Scientist: The target is isoform IIb of profilin-2: MAGWQSYVDNLMCDGCCQEAAIVGYCDAKYVWAATAGGVFQSITPIEIDMIVGKDREGFFTNGLTLGAKKCSVIRDSLYVDGDCTMDIRTKSQGGEPTYNVAVGRAGRALVIVMGKEGVHGGTLNKKAYELALYLRRSDV

The starting nanobody, numbered sequentially along its chain, is: EVQLVESGGGLVQPGRSLTLSCAASGFDLYLFEGGWYRQAPGKQRELVAAILLSFKRYADSVKGRFTISRDNAKNSIYLQMNSLRPEDTALYYCAAAFAARNLEYWGQGTQVTVSS

The predicted pose of the binder on its target:
């Protein structure tokens, strides 16, 4: 068993995601595991703070980044009990496709997934939600 | 005491099927990622299949032939192995991991031999 990486592998196994990550947002504020070669492996503490911060409005105007990839925030329920998710979409730079991203919040970690081209945000939201709930019930 | 006990191994002919069982005691297996690993002589132990929640993962060499399942009432996981090949010959281990608590438990293994 490969520790935190096994959770990333579980998120990736059905082929819907191009990358996934488990990211700490409390004392261990850094990437715990991520798909190699993607942008999530480079997520910074500043980027984590933008996701979990108390300002739940500024990112709708200014966007945010994930591993320096510019993104728009579509929906924020990260601190809504019974949901704890956030829906994000990458911005196109140079004509590439946009990709949907979902974030699920556990007690100490975030579950983040980015879909392949054409994968709907709802599919990703369900994945992030399910694993984040499991981690929260496991005291993570 | 924590224990994982594998059963169901044996000698079978190519093309036949076999079901491995792993019973957990001393802890609730549903909280863990359950897995089957195998090790052939002189080779490294490799993941065969793993199950967590609705997520099931398989090694490429067994996709379409092997199926992992879990029965929470029996605190057990299973590996259904169909269309067995000589290269599936190995010692098969049951494992359970809970990364959030740095827990990892292993059984002692059950031998599967696929030979004419």
């Amino acid at each position: 068993m490969a520790g935190w990486q096994s959770y990333v592998d579980n998120l990736m196994c059905d082929g819907c995601c191009q990358e996934a990550a488990i990211v700490g947002y409390c004392d261990a504020k850094y990437v715990w595991a991520a798909t190699a070669g993607g942008v999530f492996q480079s997520i910074t503490p500043i980027e984590i703070d933008m996701i979990v911060g108390k300002d739940r409005e500024g990112f709708f105007t200014n966007g945010l980044t994930l591993g320096a990839k510019k993104c728009s925030v579509i929906r924020d329920s990260l601190y809504v009990d019974g949901d704890c998710t956030m829906d994000i979409r990458t911005k196109s730079q140079g004509g590439e496709p946009t990709y949907n991203v979902a974030v699920g919040r556990a007690g100490r970690a975030l579950v983040i997934v980015m879909g392949k081209e054409g994968v709907h945000g709802g599919t990703l939201n369900k994945k992030a939600y399910e694993l984040a709930l499991y981690l929260r019930r496991s005291d993570v | 005491e924590v224990q994982l006990v594998e059963s169901g191994g044996g000698l079978v002919q190519p093309g036949r099927s076999l079901t491995l069982s792993c019973a957990a005691s001393g802890f609730d297996l549903y909280l863990f990622e359950g897995g089957w690993y195998r090790q052939a002589p002189g080779k490294q132990r490799e993941l065969v299949a793993a199950i967590l929640l609705s997520f099931k993962r398989y090694a490429d060499s067994v996709k379409g032939r092997f199926t992992i399942s879990r029965d929470n009432a029996k605190n057990s996981i299973y590996l259904q192995m169909n269309s067995l090949r000589p290269e599936d010959t190995a010692l098969y281990y049951c494992a359970a991991a809970f990364a959030a608590r740095n827990l990892e438990y292993w059984g002692q293994g059950t031998q599967v031999t696929v030979s004419s």

Colleague: All the structures and changes in binding we discuss are computed predictions, not measurements.

Scientist: Judge the binder's Ala100 to Trp mutation: does predicted binding drop?

Colleague: Yes, it drops. In CDR3, alanine rests against the target's Trp4. Tryptophan keeps that contact, reaches target Ser138 and Val140, and hydrogen-bonds to the Ser138 backbone. These additions don't explain the loss, though the bulk may be hard to accommodate. The starting design remains our reference.

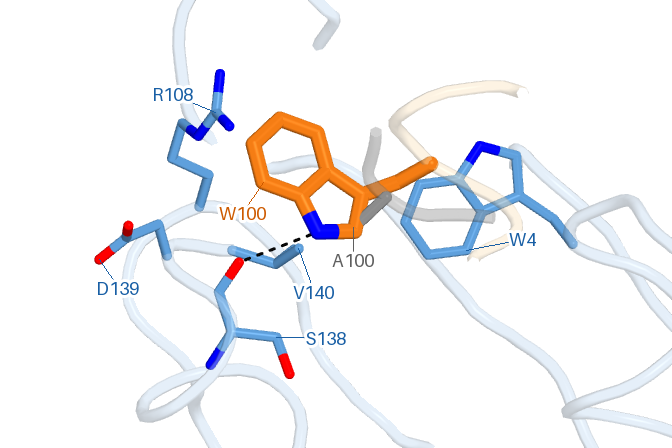
Ala100 to Trp, with the old side chain gray, the new one orange, and target residues including Trp4, Ser138 and Val140 blue. Here and below, any dashes link polar atoms that lie close in one sampled model; some don't hold up in repeat predictions, and the text doesn't count them.

Scientist: Phe98 to Ile would impair recognition of the target. True?

Colleague: Not true; recognition is predicted to improve. This CDR3 phenylalanine lies against target Ser138, whereas isoleucine only grazes Tyr7, Tyr134 and Ser138. The backbones of binder Ala99 and Ala100 gain hydrogen bonds to target Tyr7, so a smaller residue may let the loop settle, although binder Glu33 and Ser54 each lose a hydrogen bond. This candidate becomes the reference.

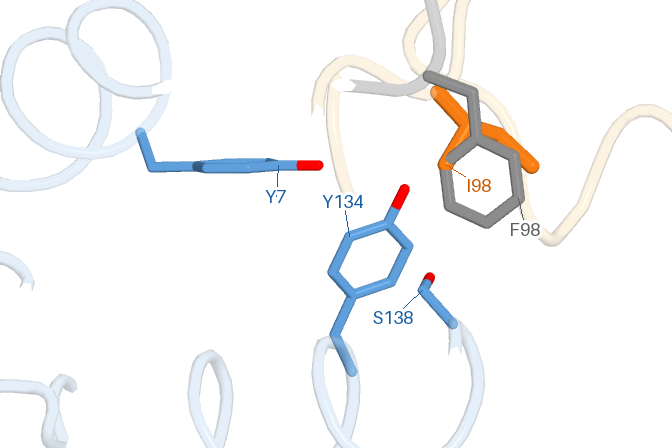
Phe98 to Ile beside target Tyr7, Tyr134 and Ser138.

Scientist: What's the predicted effect of Gly34 to Met on binding?

Colleague: Neutral. Neither residue makes lasting contact with the target from this CDR1 position, so the added side chain seems to offer nothing. Glycine stays.

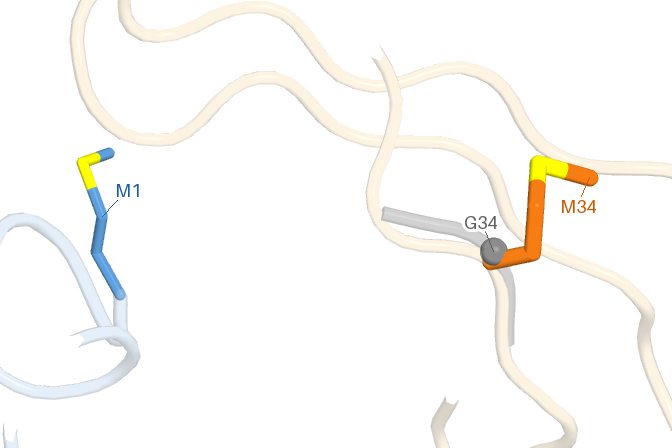
Gly34 to Met, shown with target Met1.

Scientist: Judge Glu104 to Val: does binding weaken?

Colleague: No, it is predicted to hold steady. The CDR3 glutamate only brushes target Met1, and valine loses even that. Binder Leu53 gains contact with target Glu130 to no evident benefit, and the reference stands.

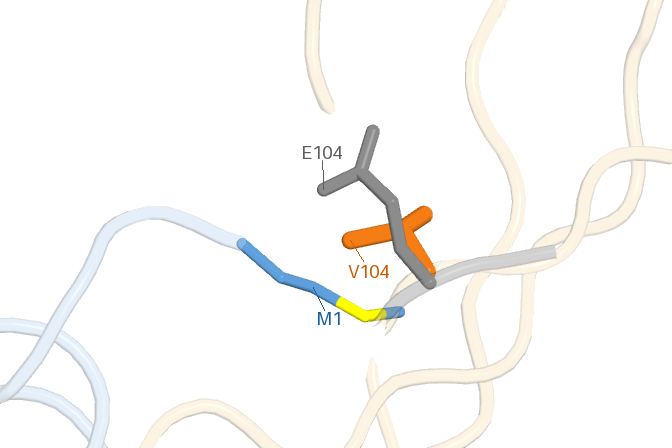
Glu104 to Val, shown with target Met1.

Scientist: Glu104 to Trp would impair recognition. True?

Colleague: Not true; predicted recognition stays about level. Even tryptophan finds no stable contact to replace the light touch on target Met1, suggesting that this position contributes little. Glutamate stays.

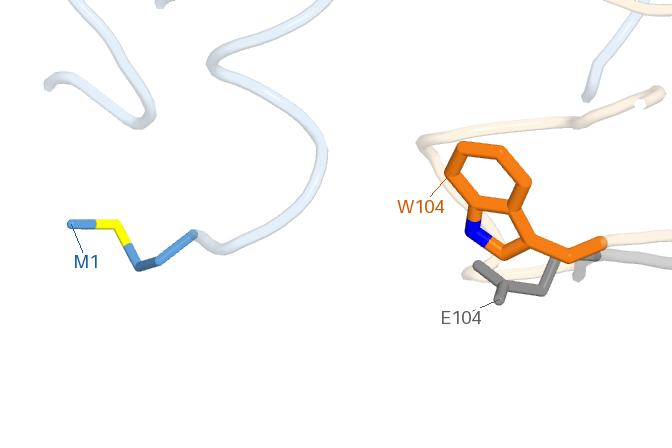
Glu104 to Trp, shown with target Met1.

Scientist: What is Tyr30 to Asp expected to do for binding?

Colleague: Help. The CDR1 tyrosine hardly meets target Arg137, while aspartate forms a salt bridge with it. Binder Leu31 also settles against target Tyr134. Pairing opposite charges plausibly accounts for the gain, and Asp30 joins Ile98 in the reference.

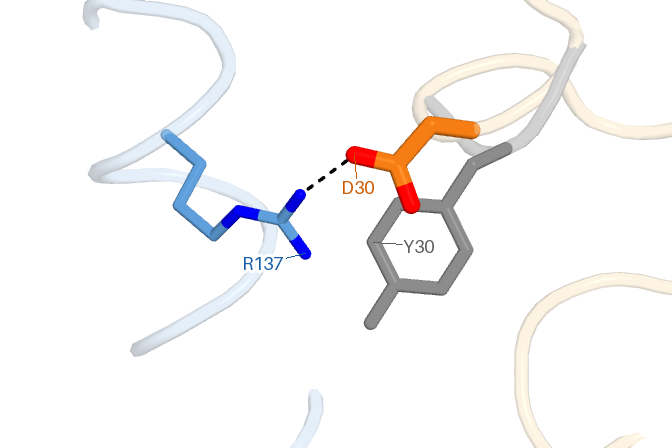
Tyr30 to Asp beside target Arg137.

Scientist: Consider Phe55 to Ile: does predicted binding fall?

Colleague: Yes, it falls. The CDR2 phenylalanine covers target Asn10 and Leu11, but isoleucine reaches only Asn10. Losing the hydrophobic contact with Leu11 probably outweighs new hydrogen bonds from binder Glu33 and Arg57 to target Ser6. Phenylalanine stays.

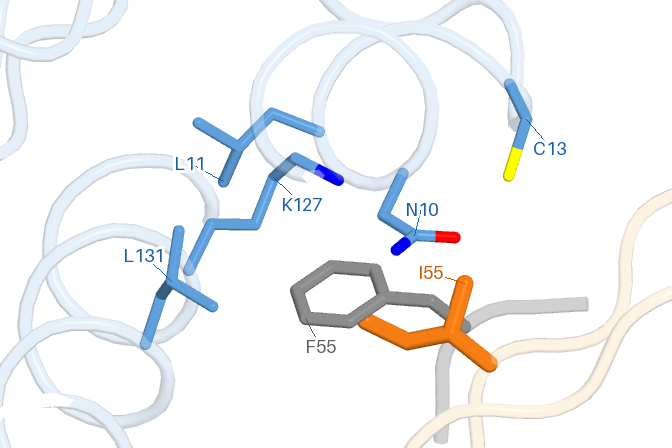
Phe55 to Ile among target Asn10, Leu11, Cys13, Lys127 and Leu131.

Scientist: Ser54 to Thr would harm recognition. Is that so?

Colleague: No, modelled recognition is much the same. This CDR2 serine only skims target Glu130 in the reference, and threonine has no consistent partner, so there seems little to lose. Binder Glu33 picks up contact with target Met1, but the mutation isn't kept.

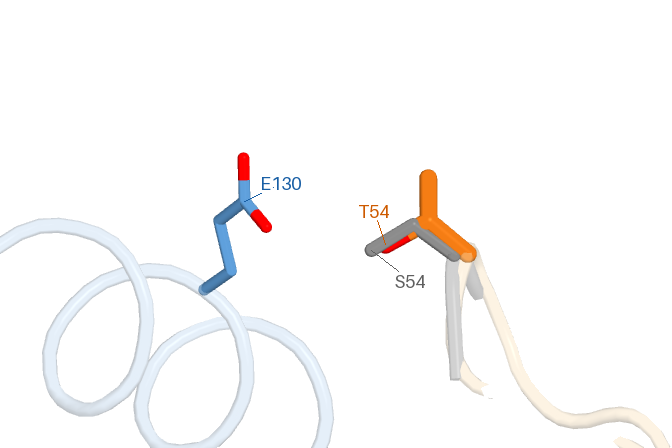
Ser54 to Thr, shown with target Glu130.

Scientist: A verdict on the computed effect of Ala99 to Val?

Colleague: Neutral. In CDR3, alanine sits against target Gly3 and Tyr7. Valine adds Trp4, and binder Glu33 and Arg57 bond to target Ser6. However, binder positions 99 and 100 lose their backbone hydrogen bonds to Tyr7. The gains and losses may cancel, and the reference is unchanged.

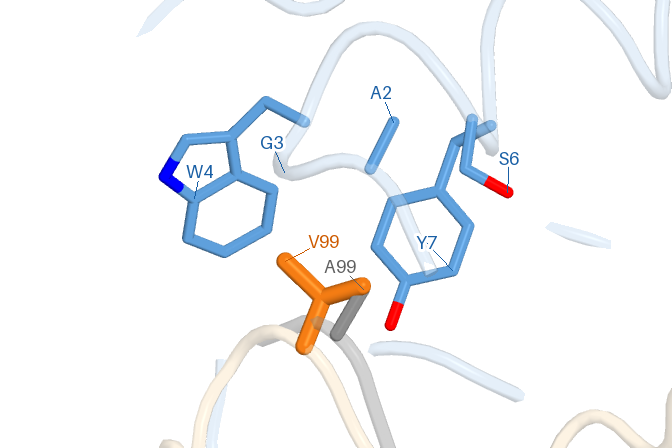
Ala99 to Val near target Gly3, Trp4 and Tyr7.

Scientist: Judge Leu52 to Glu: does binding drop?

Colleague: Yes, the predicted drop is large. This CDR2 leucine nestles against target Tyr7, Asn10 and Tyr134. With glutamate, the binder cannot be placed reliably, so its contacts are unknown. Burying a charge beside two aromatic rings is likely costly. Leucine stays.

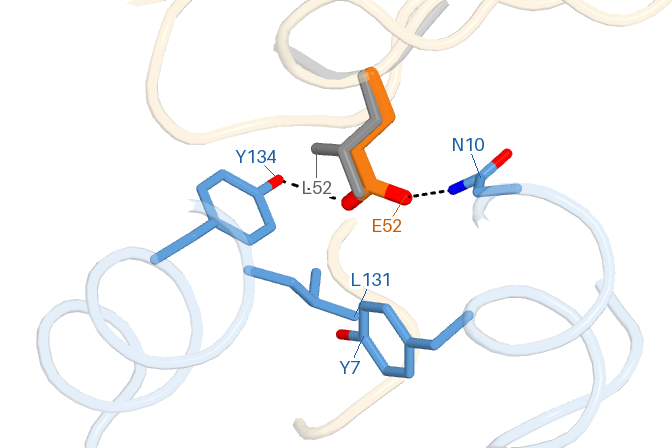
Leu52 to Glu, shown with target Tyr7, Asn10, Leu131 and Tyr134.

Scientist: Ile98 to Thr would impair recognition. True?

Colleague: Not true; it is expected to hold. Like isoleucine, threonine lightly touches target Tyr7 and Tyr134. The binder gains hydrogen bonds to target Ser6, while its Ala100 loses contact with target Trp4 and the bond to Tyr7. Position 98 apparently needn't be hydrophobic, but the reference keeps isoleucine.

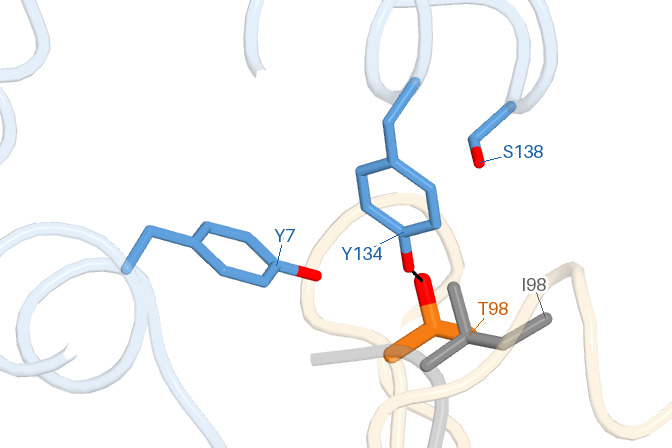
Ile98 to Thr beside target Tyr7, Tyr134 and Ser138.

Scientist: Briefly, what's the predicted effect of Leu52 to Phe?

Colleague: Strongly negative. Phenylalanine keeps leucine's partners and adds target Leu131, and its CDR2 neighbours gain contacts too. But in CDR1, Asp30 loses its salt bridge and Leu31 its packing against target Tyr134 and Arg137. The larger ring may shift the binder. Taken with the glutamate candidate, this suggests that both size and polarity matter here, and leucine remains.

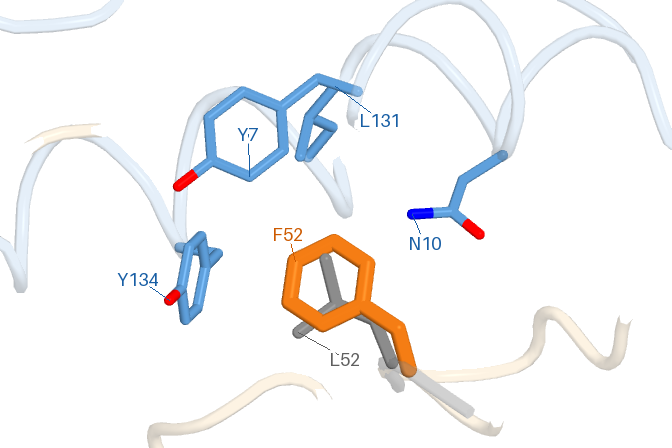
Leu52 to Phe among target Tyr7, Asn10, Leu131 and Tyr134.

Scientist: Judge Ala99 to Trp: does predicted binding decline?

Colleague: No, it climbs. Tryptophan keeps alanine's contacts with target Gly3 and Tyr7 and extends over Met1 and Ser6. Unlike valine, it preserves the backbone hydrogen bond to Tyr7, and broader packing with that bond intact may explain the difference. Binder Glu33 and Arg57 also bond to Ser6, though Asp30 loses its salt bridge. This candidate becomes the reference.

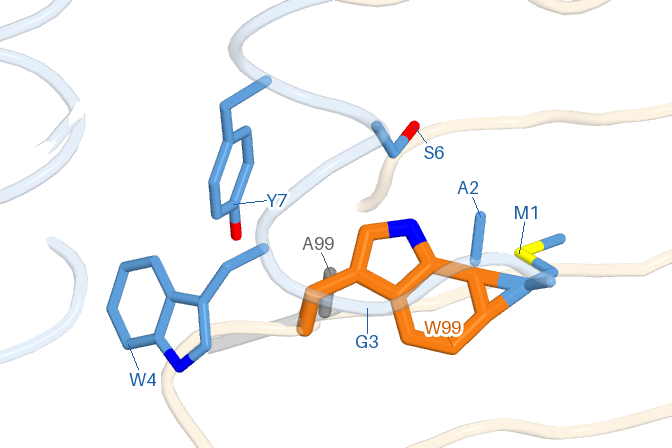
Ala99 to Trp near target Met1, Gly3, Ser6 and Tyr7.

Scientist: Ala97 to Trp would impair recognition. True?

Colleague: True, predicted recognition suffers badly. This CDR3 alanine has no persistent target contact in the reference, and tryptophan merely grazes target Tyr134. Meanwhile binder Trp99 and Arg101 lose hydrogen bonds to target Tyr7 and Ser138 respectively, and binder Leu31 stops packing against Tyr134. The bulk probably distorts the loop, and alanine stays.

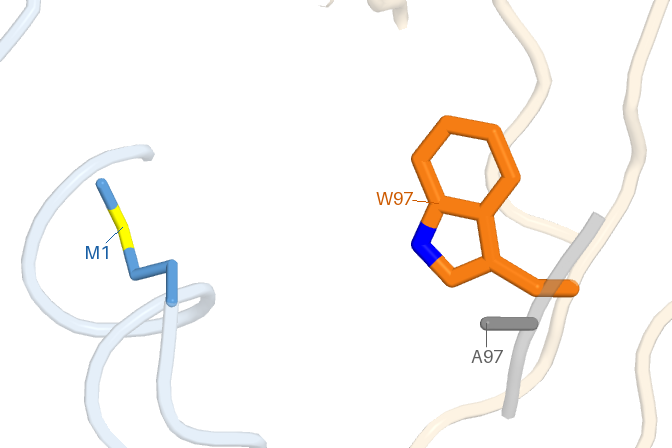
Ala97 to Trp, shown with target Met1.

Scientist: And the modelled effect of Glu33 to Ser?

Colleague: Negative. The CDR1 glutamate hydrogen-bonds to target Ser6 and Asn10, and serine seems too short to reach either. Binder Arg57 also loses its bond to Ser6. The salt bridge from binder Asp30 returns without making up the difference, so glutamate stays.

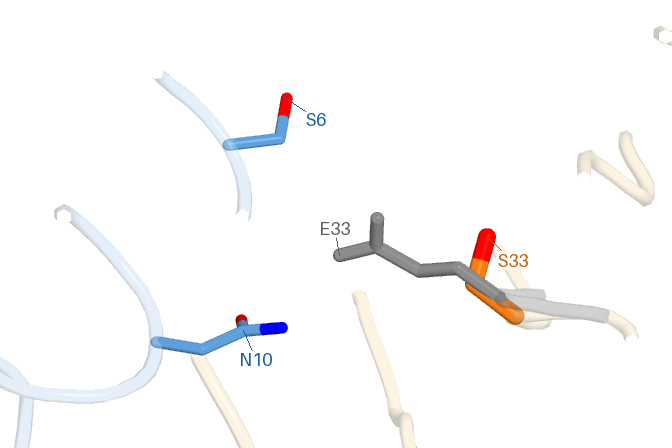
Glu33 to Ser beside target Ser6 and Asn10.

Scientist: Judge Ile98 to Asn: does binding drop?

Colleague: No, it holds steady in the prediction. Asparagine replaces isoleucine's glancing contacts with hydrogen bonds to target Tyr134 and Ser138. But binder Arg101 loses its bond to the Ser138 backbone, and binder Ala100 its packing against target Tyr7. The new bonds may only repay those losses and the cost of shedding water. Isoleucine stays.

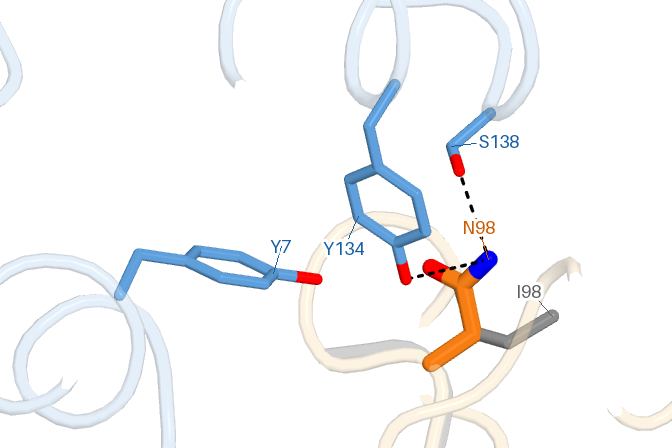
Ile98 to Asn beside target Tyr7, Tyr134 and Ser138.

Scientist: Which candidate is best overall?

Colleague: The one combining Tyr30 to Asp, Phe98 to Ile and Ala99 to Trp. It is predicted to bind far better than the start, with a confidently modelled interface. Its sequence is: EVQLVESGGGLVQPGRSLTLSCAASGFDLDLFEGGWYRQAPGKQRELVAAILLSFKRYADSVKGRFTISRDNAKNSIYLQMNSLRPEDTALYYCAAAIWARNLEYWGQGTQVTVSS

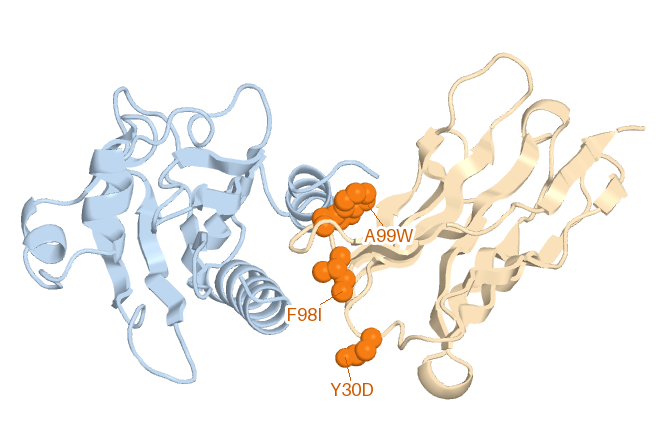
The whole final complex, with the target pale blue, the binder pale orange and the side chains that differ from the start as orange spheres.

Scientist: So what does this target want from a binder?

Colleague: The predictions favor closely fitted hydrophobic side chains against the helices near its two ends. That means leucine at binder position 52 against target Tyr7 and Tyr134, phenylalanine at 55 over target Asn10 and Leu11, and tryptophan at 99 across the target's N-terminus, with the CDR3 backbone hydrogen-bonded to Tyr7.

Around these, they favor polar side chains that can reach their partners, such as binder Glu33 with target Ser6 and Asn10. Binder Arg57 and Arg101 pair with target Asp9 and Asp139, though no candidate tests them. Aspartate is preferred to tyrosine at binder position 30, but its salt bridge is absent from the final model.

Binder position 98 does better with something smaller than phenylalanine, polar or not, while the mutations at 34, 54 and 104 make little difference. The predictions argue against glutamate or phenylalanine at 52, shorter side chains at 33 and 55, and tryptophan at 97 or 100. Extra contacts alone are no guarantee: bulk seems to pay only where there is room for it.